Researcher: What is the target, and where does the antibody sit?

Modeller: It is GK1166, a putative regulatory protein from Geobacillus kaustophilus. The modelled site is an arginine-rich surface of loops, strands and helices.

Researcher: The target sequence is: MMMKFINIGYGNMVSAARIITIVSPDSAPIKRIIQDARESGKLVDATHGRRTRAVIIMDSDHVILSSVQPETVANRLYGSDDFSEEG

The starting antibody Fv is: VH: EVQLVQSGAEVKKPGESLKISCKGSGYTFTDYDIGWVRQMPGKGLEWMGDIRLYDGDKTYSEKFKVQVTISADKSISTAYLQWSSLKASDTAMYYCARTGGDSGDELGDYLAYWGQGTLVTVSS VL: DIVMTQTPLSLSVTPGQPASISCRSSQSLEDVGGNILLHWYLQKPGQSPQLLIYKASNRFSGVPDRFSGSGSGTDFTLKISRVEAEDVGVYYCSQDVSTPGTFGQGTKVEIK

Predicted starting complex, target first:
């Protein structure tokens, strides 16, 4: 399988093959995961100061905050291999 | 300079359709979001929803999700708010607004630039 | 929905005197990324709203320095150090930490 990167907002790209889960930031367990990642230096804020809409957990235990909705990120995983426009 | 110019006032009857427009200029249209805000006569402000022009992602207030459709045409730098069947209770002023994040400001979903408003009057 | 409660709802101010408007939210306005997503708008009579303060304390470009915002958690304040005639209108706080974004009910500021 060829490597695929997906755009998670503003030209930030992640490896599709290394994503474990894509979730909303709204639940207490997910908020705890975010805080743990921040404290351990594994939090990547790709929101550019905008509201966090998706939390992307990588197989490296890095937690990535994105302003793109979880459904949109998921659709990019199963859709076209084309890169989205930069933000 | 950033400008948002909305379409003119509308007088409609219940059951009619309507599409109002918001044309952005003075900036790169696809770099920012456009939000829609309702103000009923004599009342405060209500956020209706927005569209992220970068990728077309839309977010609606649940109150408005079934009642309106938000869309855009990137080729003419224009966002739209649309009803398929107007009600008298839709009588209000409707504003479009663009998010911030100019050179001296942080990016964010706050509404930095506002259109002049479109008055929609729905009566029998 | 996050409820935004402004006090007072109406304020009469002698020109040159300070004014203070409170906004209380039903939940914390801190986003998971650490941003405080509380903003202040002014709607002058017959005009569209205009942004004054974003993210609790940042003055938007072109806003006079007599306007300042402060607060955290659920309690926020907008201060006008010396009210001028052009400051008349309705002031709204808003949040966009949660969908739907919501506004306070407004504070009408008049000159005495």
């Amino acid at each position: 399988m060829m490597m695929k990167f997906i755009n998670i907002g503003y030209g930030n790209m992640v490896s599709a093959a290394r994503i474990i889960t894509i979730v909303s930031p709204d639940s207490a367990p997910i908020k705890r995961i975010i805080q743990d990642a921040r404290e351990s230096g594994k939090l990547v804020d790709a929101t550019h100061g905008r509201r966090t809409r998706a939390v992307i957990i990588m197989d490296s235990d890095h937690v990535i905050l994105s302003s793109v909705q979880p459904e949109t990120v998921a659709n990019r995983l199963y859709g076209s291999d084309d890169f989205s426009e930069e933000g | 300079e950033v400008q948002l110019v909305q379409s003119g006032a509308e007088v409609k009857k219940p059951g009619e359709s309507l599409k109002i427009s918001c044309k952005g200029s003075g900036y790169t249209f696809t770099d920012y979001d456009i939000g829609w805000v309702r103000q009923m006569p004599g009342k405060g402000l209500e956020w209706m929803g927005d569209i992220r022009l970068y990728d077309g992602d839309k977010t609606y207030s649940e109150k408005f999700k079934v009642q309106v459709t938000i869309s855009a045409d990137k080729s003419i730098s224009t966002a739209y708010l649309q009803w398929s069947s107007l009600k008298a209770s839709d009588t209000a002023m409707y504003y479009c607004a663009r998010t911030g994040g100019d050179s001296g400001d942080e990016l964010g979903d706050y509404l930095a630039y506002w259109g002049q408003g479109t008055l929609v009057t729905v009566s029998s | 929905d996050i409820v935004m409660t402004q006090t007072p709802l109406s304020l009469s101010v002698t020109p040159g005197q300070p004014a203070s408007i409170s906004c209380r939210s039903s939940q914390s306005l801190e986003d998971v990324g650490g941003n405080i997503l509380l903003h202040w708008y002014l709607q002058k009579p017959g005009q569209s709203p205009q942004l004054l303060i974003y993210k609790a304390s940042n003055r938007f470009s072109g806003v006079p320095d007599r306007f300042s915002g402060s607060g955290s958690g659920t309690d926020f304040t907008l201060k006008i150090s010396r009210v001028e005639a052009e400051d008349v209108g309705v002031y709204y706080c808003s949040q966009d930490v949660s969908t739907p974004g919501t506004f306070g009910q407004g504070t009408k500021v008049e000159i005495k």

Modeller: All structures and outcomes here are computed, not measured. Numbering runs sequentially along each chain, without an antibody scheme. The parent is the best design so far.

Researcher: With arginine in place of heavy-chain Asp55 and serine in place of light-chain Asp31, is the binder stronger or weaker?

Modeller: Weaker, by prediction, so the parent stays. Heavy-chain Asp55 salt-bridges target Arg76, and light-chain Asp31 hydrogen-bonds to target Thr52. The variant cannot be placed reliably, so repulsion between arginines is only a plausible explanation.

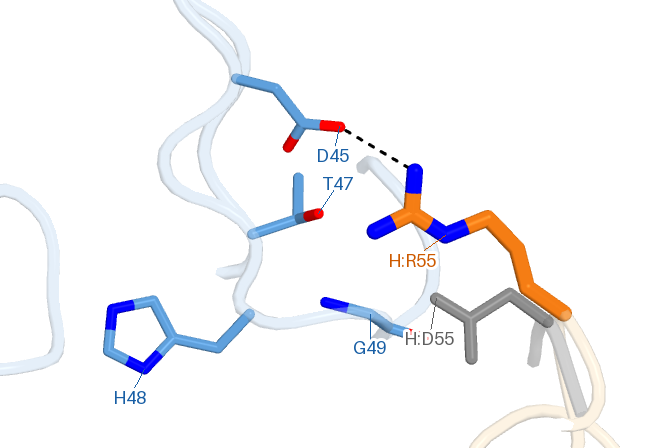
Arginine (orange) in place of heavy-chain Asp55 (gray), with the old binder overlaid on the new pose and target Asp45, Thr47 and His48 in blue. In every panel, a dashed line is a polar contact in that particular model; the discussion ignores those that don't recur across predictions.

Researcher: Does leucine in place of light-chain Gly33 improve recognition?

Modeller: Yes, predicted recognition improves, and this becomes the parent. Glycine only grazes the target, whereas leucine rests against target Leu65. That hydrophobic contact probably outweighs losses elsewhere, including light-chain Asp31's hydrogen bond.

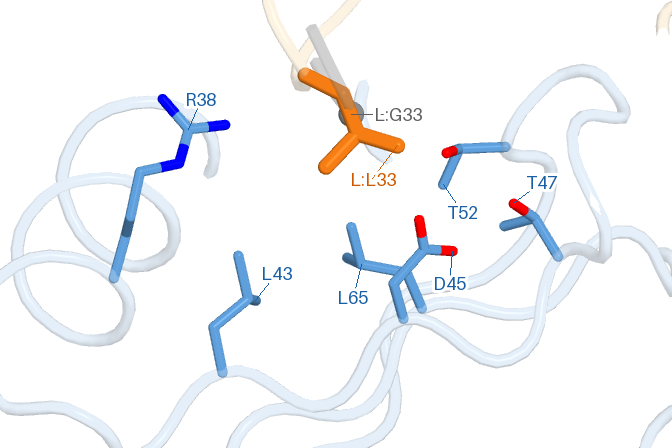
Leucine in place of light-chain Gly33, with target Arg38, Asp45 and Leu65.

Researcher: What is the net effect of glutamine in place of heavy-chain Tyr32 and leucine in place of heavy-chain Gly108?

Modeller: A large predicted loss in binding. Both original residues only brush the target's Arg50 loop, and the variant's placement is uncertain, so contacts don't explain it. The binder's loop shapes may suffer.

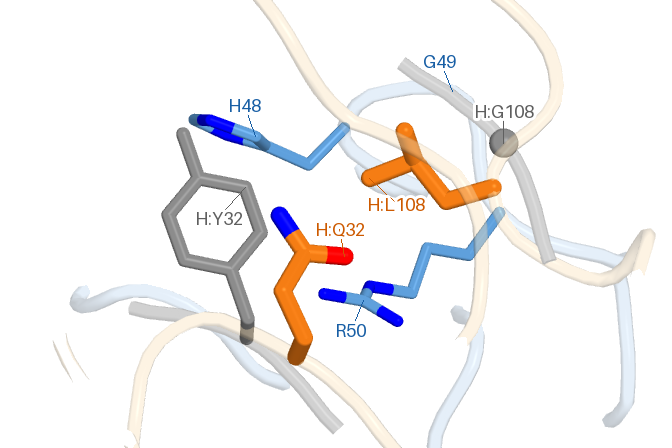
Glutamine and leucine in place of heavy-chain Tyr32 and Gly108, with target His48, Gly49 and Arg50.

Researcher: Would aspartate in place of light-chain Val32 and glycine in place of light-chain Leu33 improve our hit?

Modeller: No, a large setback is predicted, with no dependable pose. The parent's valine lies against target Lys31, Ile34 and Thr52, and its leucine against target Leu65. Removing both nonpolar side chains likely costs an anchor.

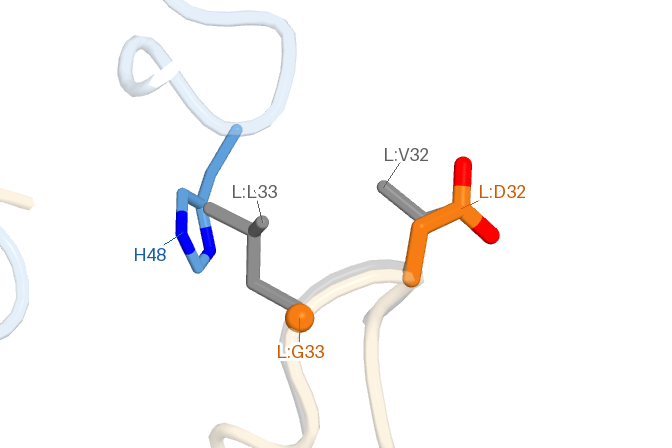
Aspartate and glycine in place of light-chain Val32 and Leu33, with target His48 and the old binder overlaid on the new pose.

Researcher: Should I prioritize glutamate in place of heavy-chain Asp55?

Modeller: No particular reason; predicted binding is about the same, so the parent stays. The longer acid trades a salt bridge with target Arg76 for hydrogen bonds to the backbone of target Gly9 and Tyr10, apparently an even exchange.

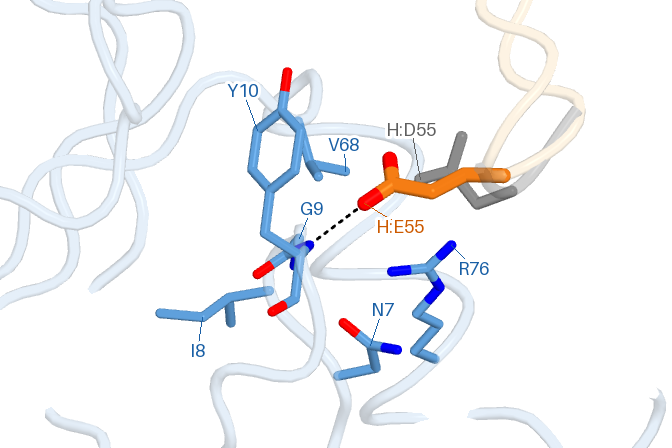
Glutamate in place of heavy-chain Asp55, with target Gly9, Tyr10 and Arg76.

Researcher: Is the binder stronger or weaker with methionine in place of heavy-chain Arg52 and tyrosine in place of heavy-chain Thr59?

Modeller: Stronger, as modelled, and both swaps carry forward. Arginine contacts target Tyr10 and Val68; methionine contacts Tyr10 and Ser67. Threonine hydrogen-bonds to target Arg53 and Gln69, while tyrosine lies against both and bonds to the target backbone at Ser67 and Gln69. Broader packing or less positive charge near target arginines could each help.

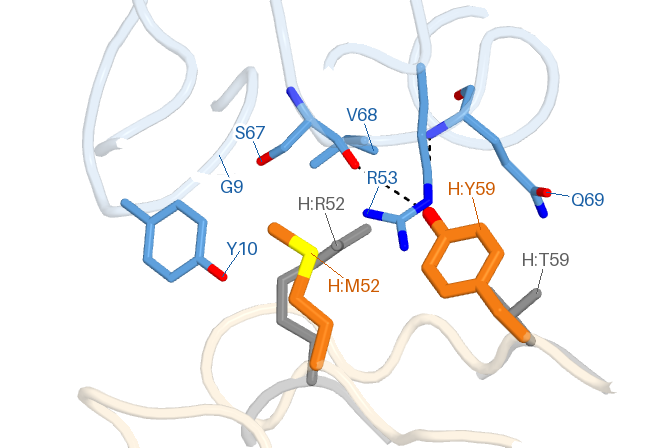
Methionine and tyrosine in place of heavy-chain Arg52 and Thr59, with target Tyr10, Arg53, Ser67 and Gln69.

Researcher: Does recognition improve with tryptophan in place of heavy-chain Asp50 and glutamine in place of heavy-chain Asp109?

Modeller: No, predicted recognition worsens. Tryptophan leans on target Arg53, which its predecessor scarcely reaches. Glutamine touches target Arg50 and Arg51 but loses aspartate's salt bridge to the former and hydrogen bond to the latter's backbone. Packing seems a poor substitute for charge here.

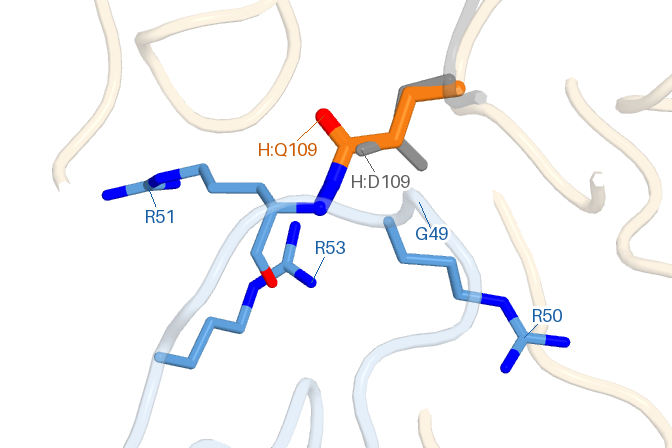
Glutamine in place of heavy-chain Asp109, with target Arg50, Arg51 and Arg53.

Researcher: What is the net effect of glutamate in place of heavy-chain Asp55 and isoleucine in place of heavy-chain Lys58?

Modeller: A predicted gain in binding, giving a new parent. Glutamate leaves target Arg76 to heavy-chain Asp57, nestles against target Gly9 and Tyr10, and salt-bridges target Arg50. Neither lysine nor isoleucine holds a lasting contact, though shedding positive charge may help. Glutamate alone is neutral in an earlier parent, so credit remains unclear.

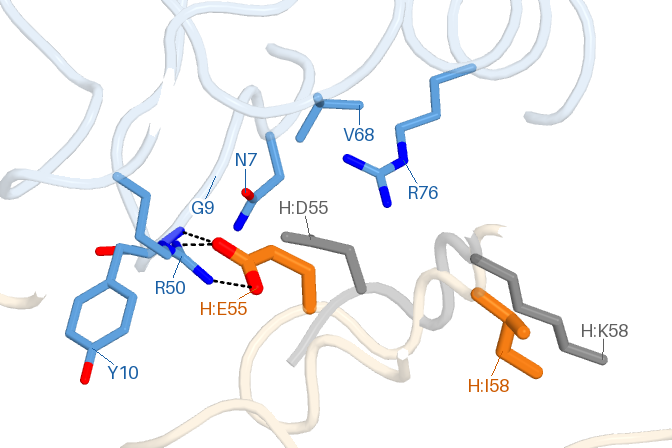
Glutamate and isoleucine in place of heavy-chain Asp55 and Lys58, with target Tyr10, Arg50 and Arg76.

Researcher: Would our hit improve with these heavy-chain swaps: lysine in place of Tyr54, valine in place of Glu55, aspartate in place of Tyr59 and tyrosine in place of Asp109?

Modeller: No, a setback is predicted. Lysine keeps contact with target Tyr10, and the new aspartate pairs with target Arg51 and Arg53. However, valine forfeits the bridge to target Arg50, and the new tyrosine removes an acid beside that arginine, perhaps outweighing those gains.

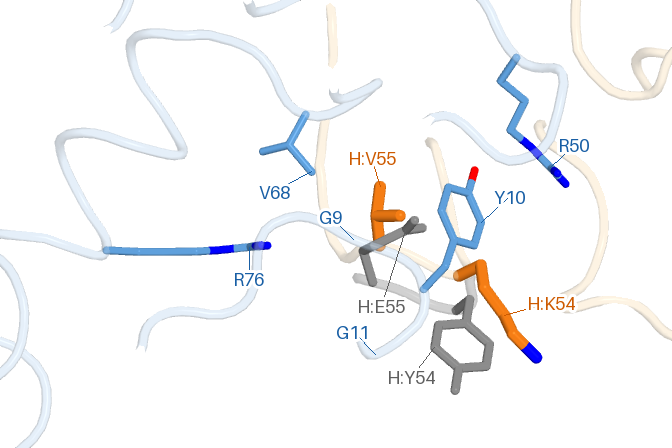
Lysine and valine in place of heavy-chain Tyr54 and Glu55, with target Tyr10, Arg50 and Val68.

Researcher: Should I prioritize isoleucine in place of heavy-chain Tyr54 with glutamate in place of light-chain Thr99?

Modeller: No, predicted binding falls. Glutamate replaces a hydrogen bond to target Arg51 with salt bridges to it and target Arg53. Isoleucine still touches target Tyr10, but heavy-chain Asp31 and Glu55 lose their hold on that residue, which may cost more.

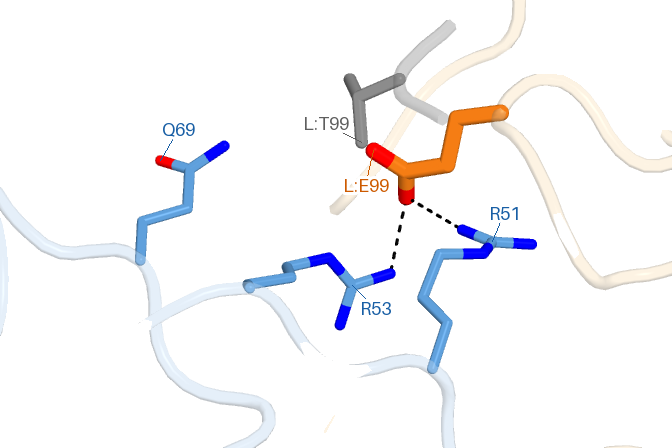
Glutamate in place of light-chain Thr99, with target Arg51, Arg53 and Gln69.

Researcher: With leucine in place of heavy-chain Met52 and glycine in place of heavy-chain Asp109, is the binder stronger or weaker?

Modeller: Far weaker, by prediction. Leucine hardly reaches target Ser67, where methionine rests. Glycine gives up aspartate's packing against target Arg50 and Arg51 and its bond to the Arg51 backbone, plausibly loosening the grip on that loop.

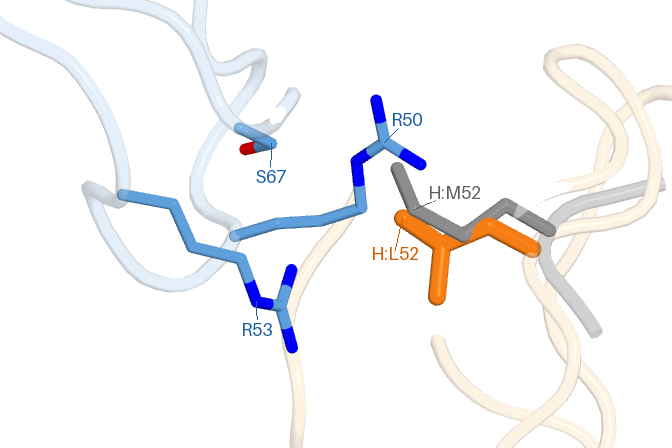
Leucine in place of heavy-chain Met52, with target Arg50, Arg53 and Ser67.

Researcher: Does recognition improve with threonine in place of heavy-chain Tyr59 and glycine in place of heavy-chain Leu107?

Modeller: No, modelled recognition worsens. Threonine still engages target Arg53 and Gln69, though without tyrosine's bond to the backbone. Leucine fits against target Tyr10, His48 and Arg50, whereas glycine merely skims the surface, so lost packing is a likely contributor.

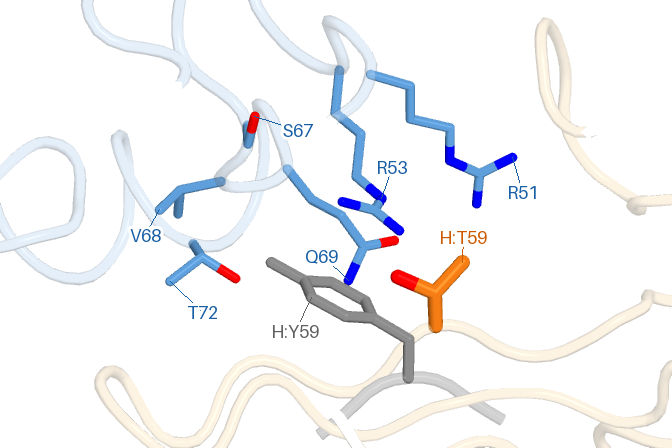
Threonine in place of heavy-chain Tyr59, with target Arg53 and Gln69.

Researcher: What is the net effect of glutamine in place of heavy-chain Glu55 and histidine in place of heavy-chain Tyr59?

Modeller: A predicted loss in binding. Glutamine touches target Gly9 and Val68 but lacks glutamate's links to target Arg50 and Tyr10. Histidine stays against target Arg53 and Gln69, hydrogen-bonding to the former instead of the latter's backbone. Either swap could be responsible.

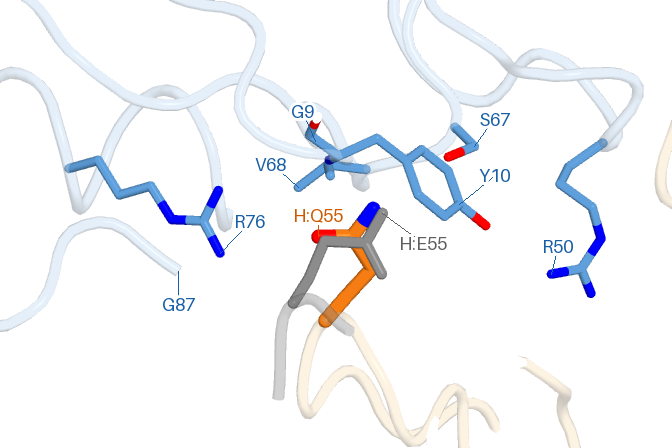
Glutamine in place of heavy-chain Glu55, with target Gly9, Tyr10, Arg50 and Val68.

Researcher: Would our hit improve with leucine, threonine and glycine in place of heavy-chain Met52, Tyr59 and Asp102, respectively, plus aspartate in place of light-chain Gly101?

Modeller: Yes, an improvement is predicted, and all are kept. The pose shifts. Leucine meets target Arg53 where methionine meets target Ser67, threonine hydrogen-bonds to that arginine, and heavy-chain position 102 still makes no stable contact. The new aspartate salt-bridges target Arg51, which glycine only grazes, and heavy-chain Asp50 pairs with target Arg51 and Arg53. Better charge pairing may explain the gain, but no swap is isolated.

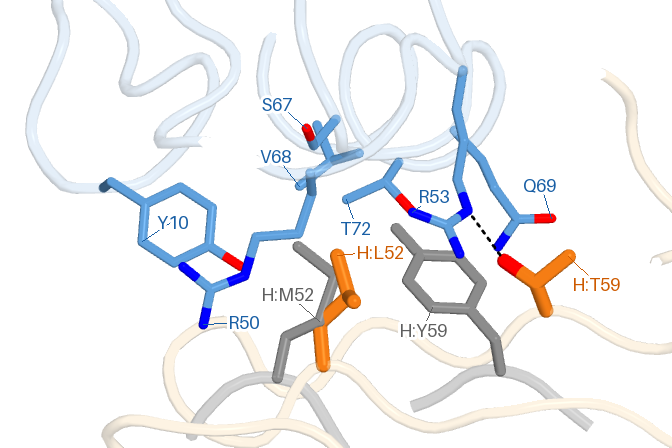
Leucine and threonine in place of heavy-chain Met52 and Tyr59, with target Arg53, Ser67 and Gln69.

Researcher: Which design is best overall?

Modeller: That one, predicted to bind far better than the start, with moderate confidence in its interface: VH: EVQLVQSGAEVKKPGESLKISCKGSGYTFTDYDIGWVRQMPGKGLEWMGDILLYEGDITYSEKFKVQVTISADKSISTAYLQWSSLKASDTAMYYCARTGGGSGDELGDYLAYWGQGTLVTVSS VL: DIVMTQTPLSLSVTPGQPASISCRSSQSLEDVLGNILLHWYLQKPGQSPQLLIYKASNRFSGVPDRFSGSGSGTDFTLKISRVEAEDVGVYYCSQDVSTPDTFGQGTKVEIK

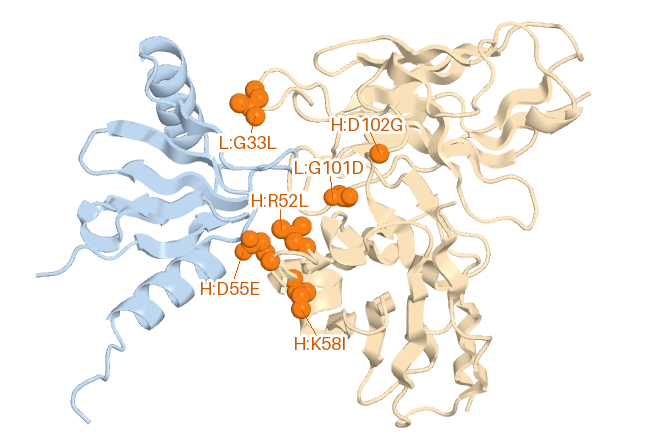
The final complex, with the target pale blue, the binder pale orange and side chains differing from the start as orange spheres.

Researcher: What does this target want from a binder?

Modeller: The predictions favor acids facing target Arg50, Arg51 and Arg53, supplied by heavy-chain Asp33, Asp50 and Asp109 and light-chain Asp101. Heavy-chain Glu55 reaches target Arg76 and the Tyr10 backbone, while heavy-chain Asp57 hydrogen-bonds to target Gln69 and Thr72.

They also favor nonpolar packing: light-chain Val32 and Leu33 against target Ile34 and Leu65, and heavy-chain Tyr54 against target Tyr10. Heavy-chain positions 52 and 59 accept methionine with tyrosine or leucine with threonine, depending on accompanying swaps.

They disfavor designs that add positive charge at heavy-chain positions 54 or 55, replace heavy-chain Asp109, enlarge heavy-chain Gly108 or cut packing leucines down to glycine, although each warning comes from combined swaps. Extra salt bridges guarantee no predicted gain when other contacts are lost.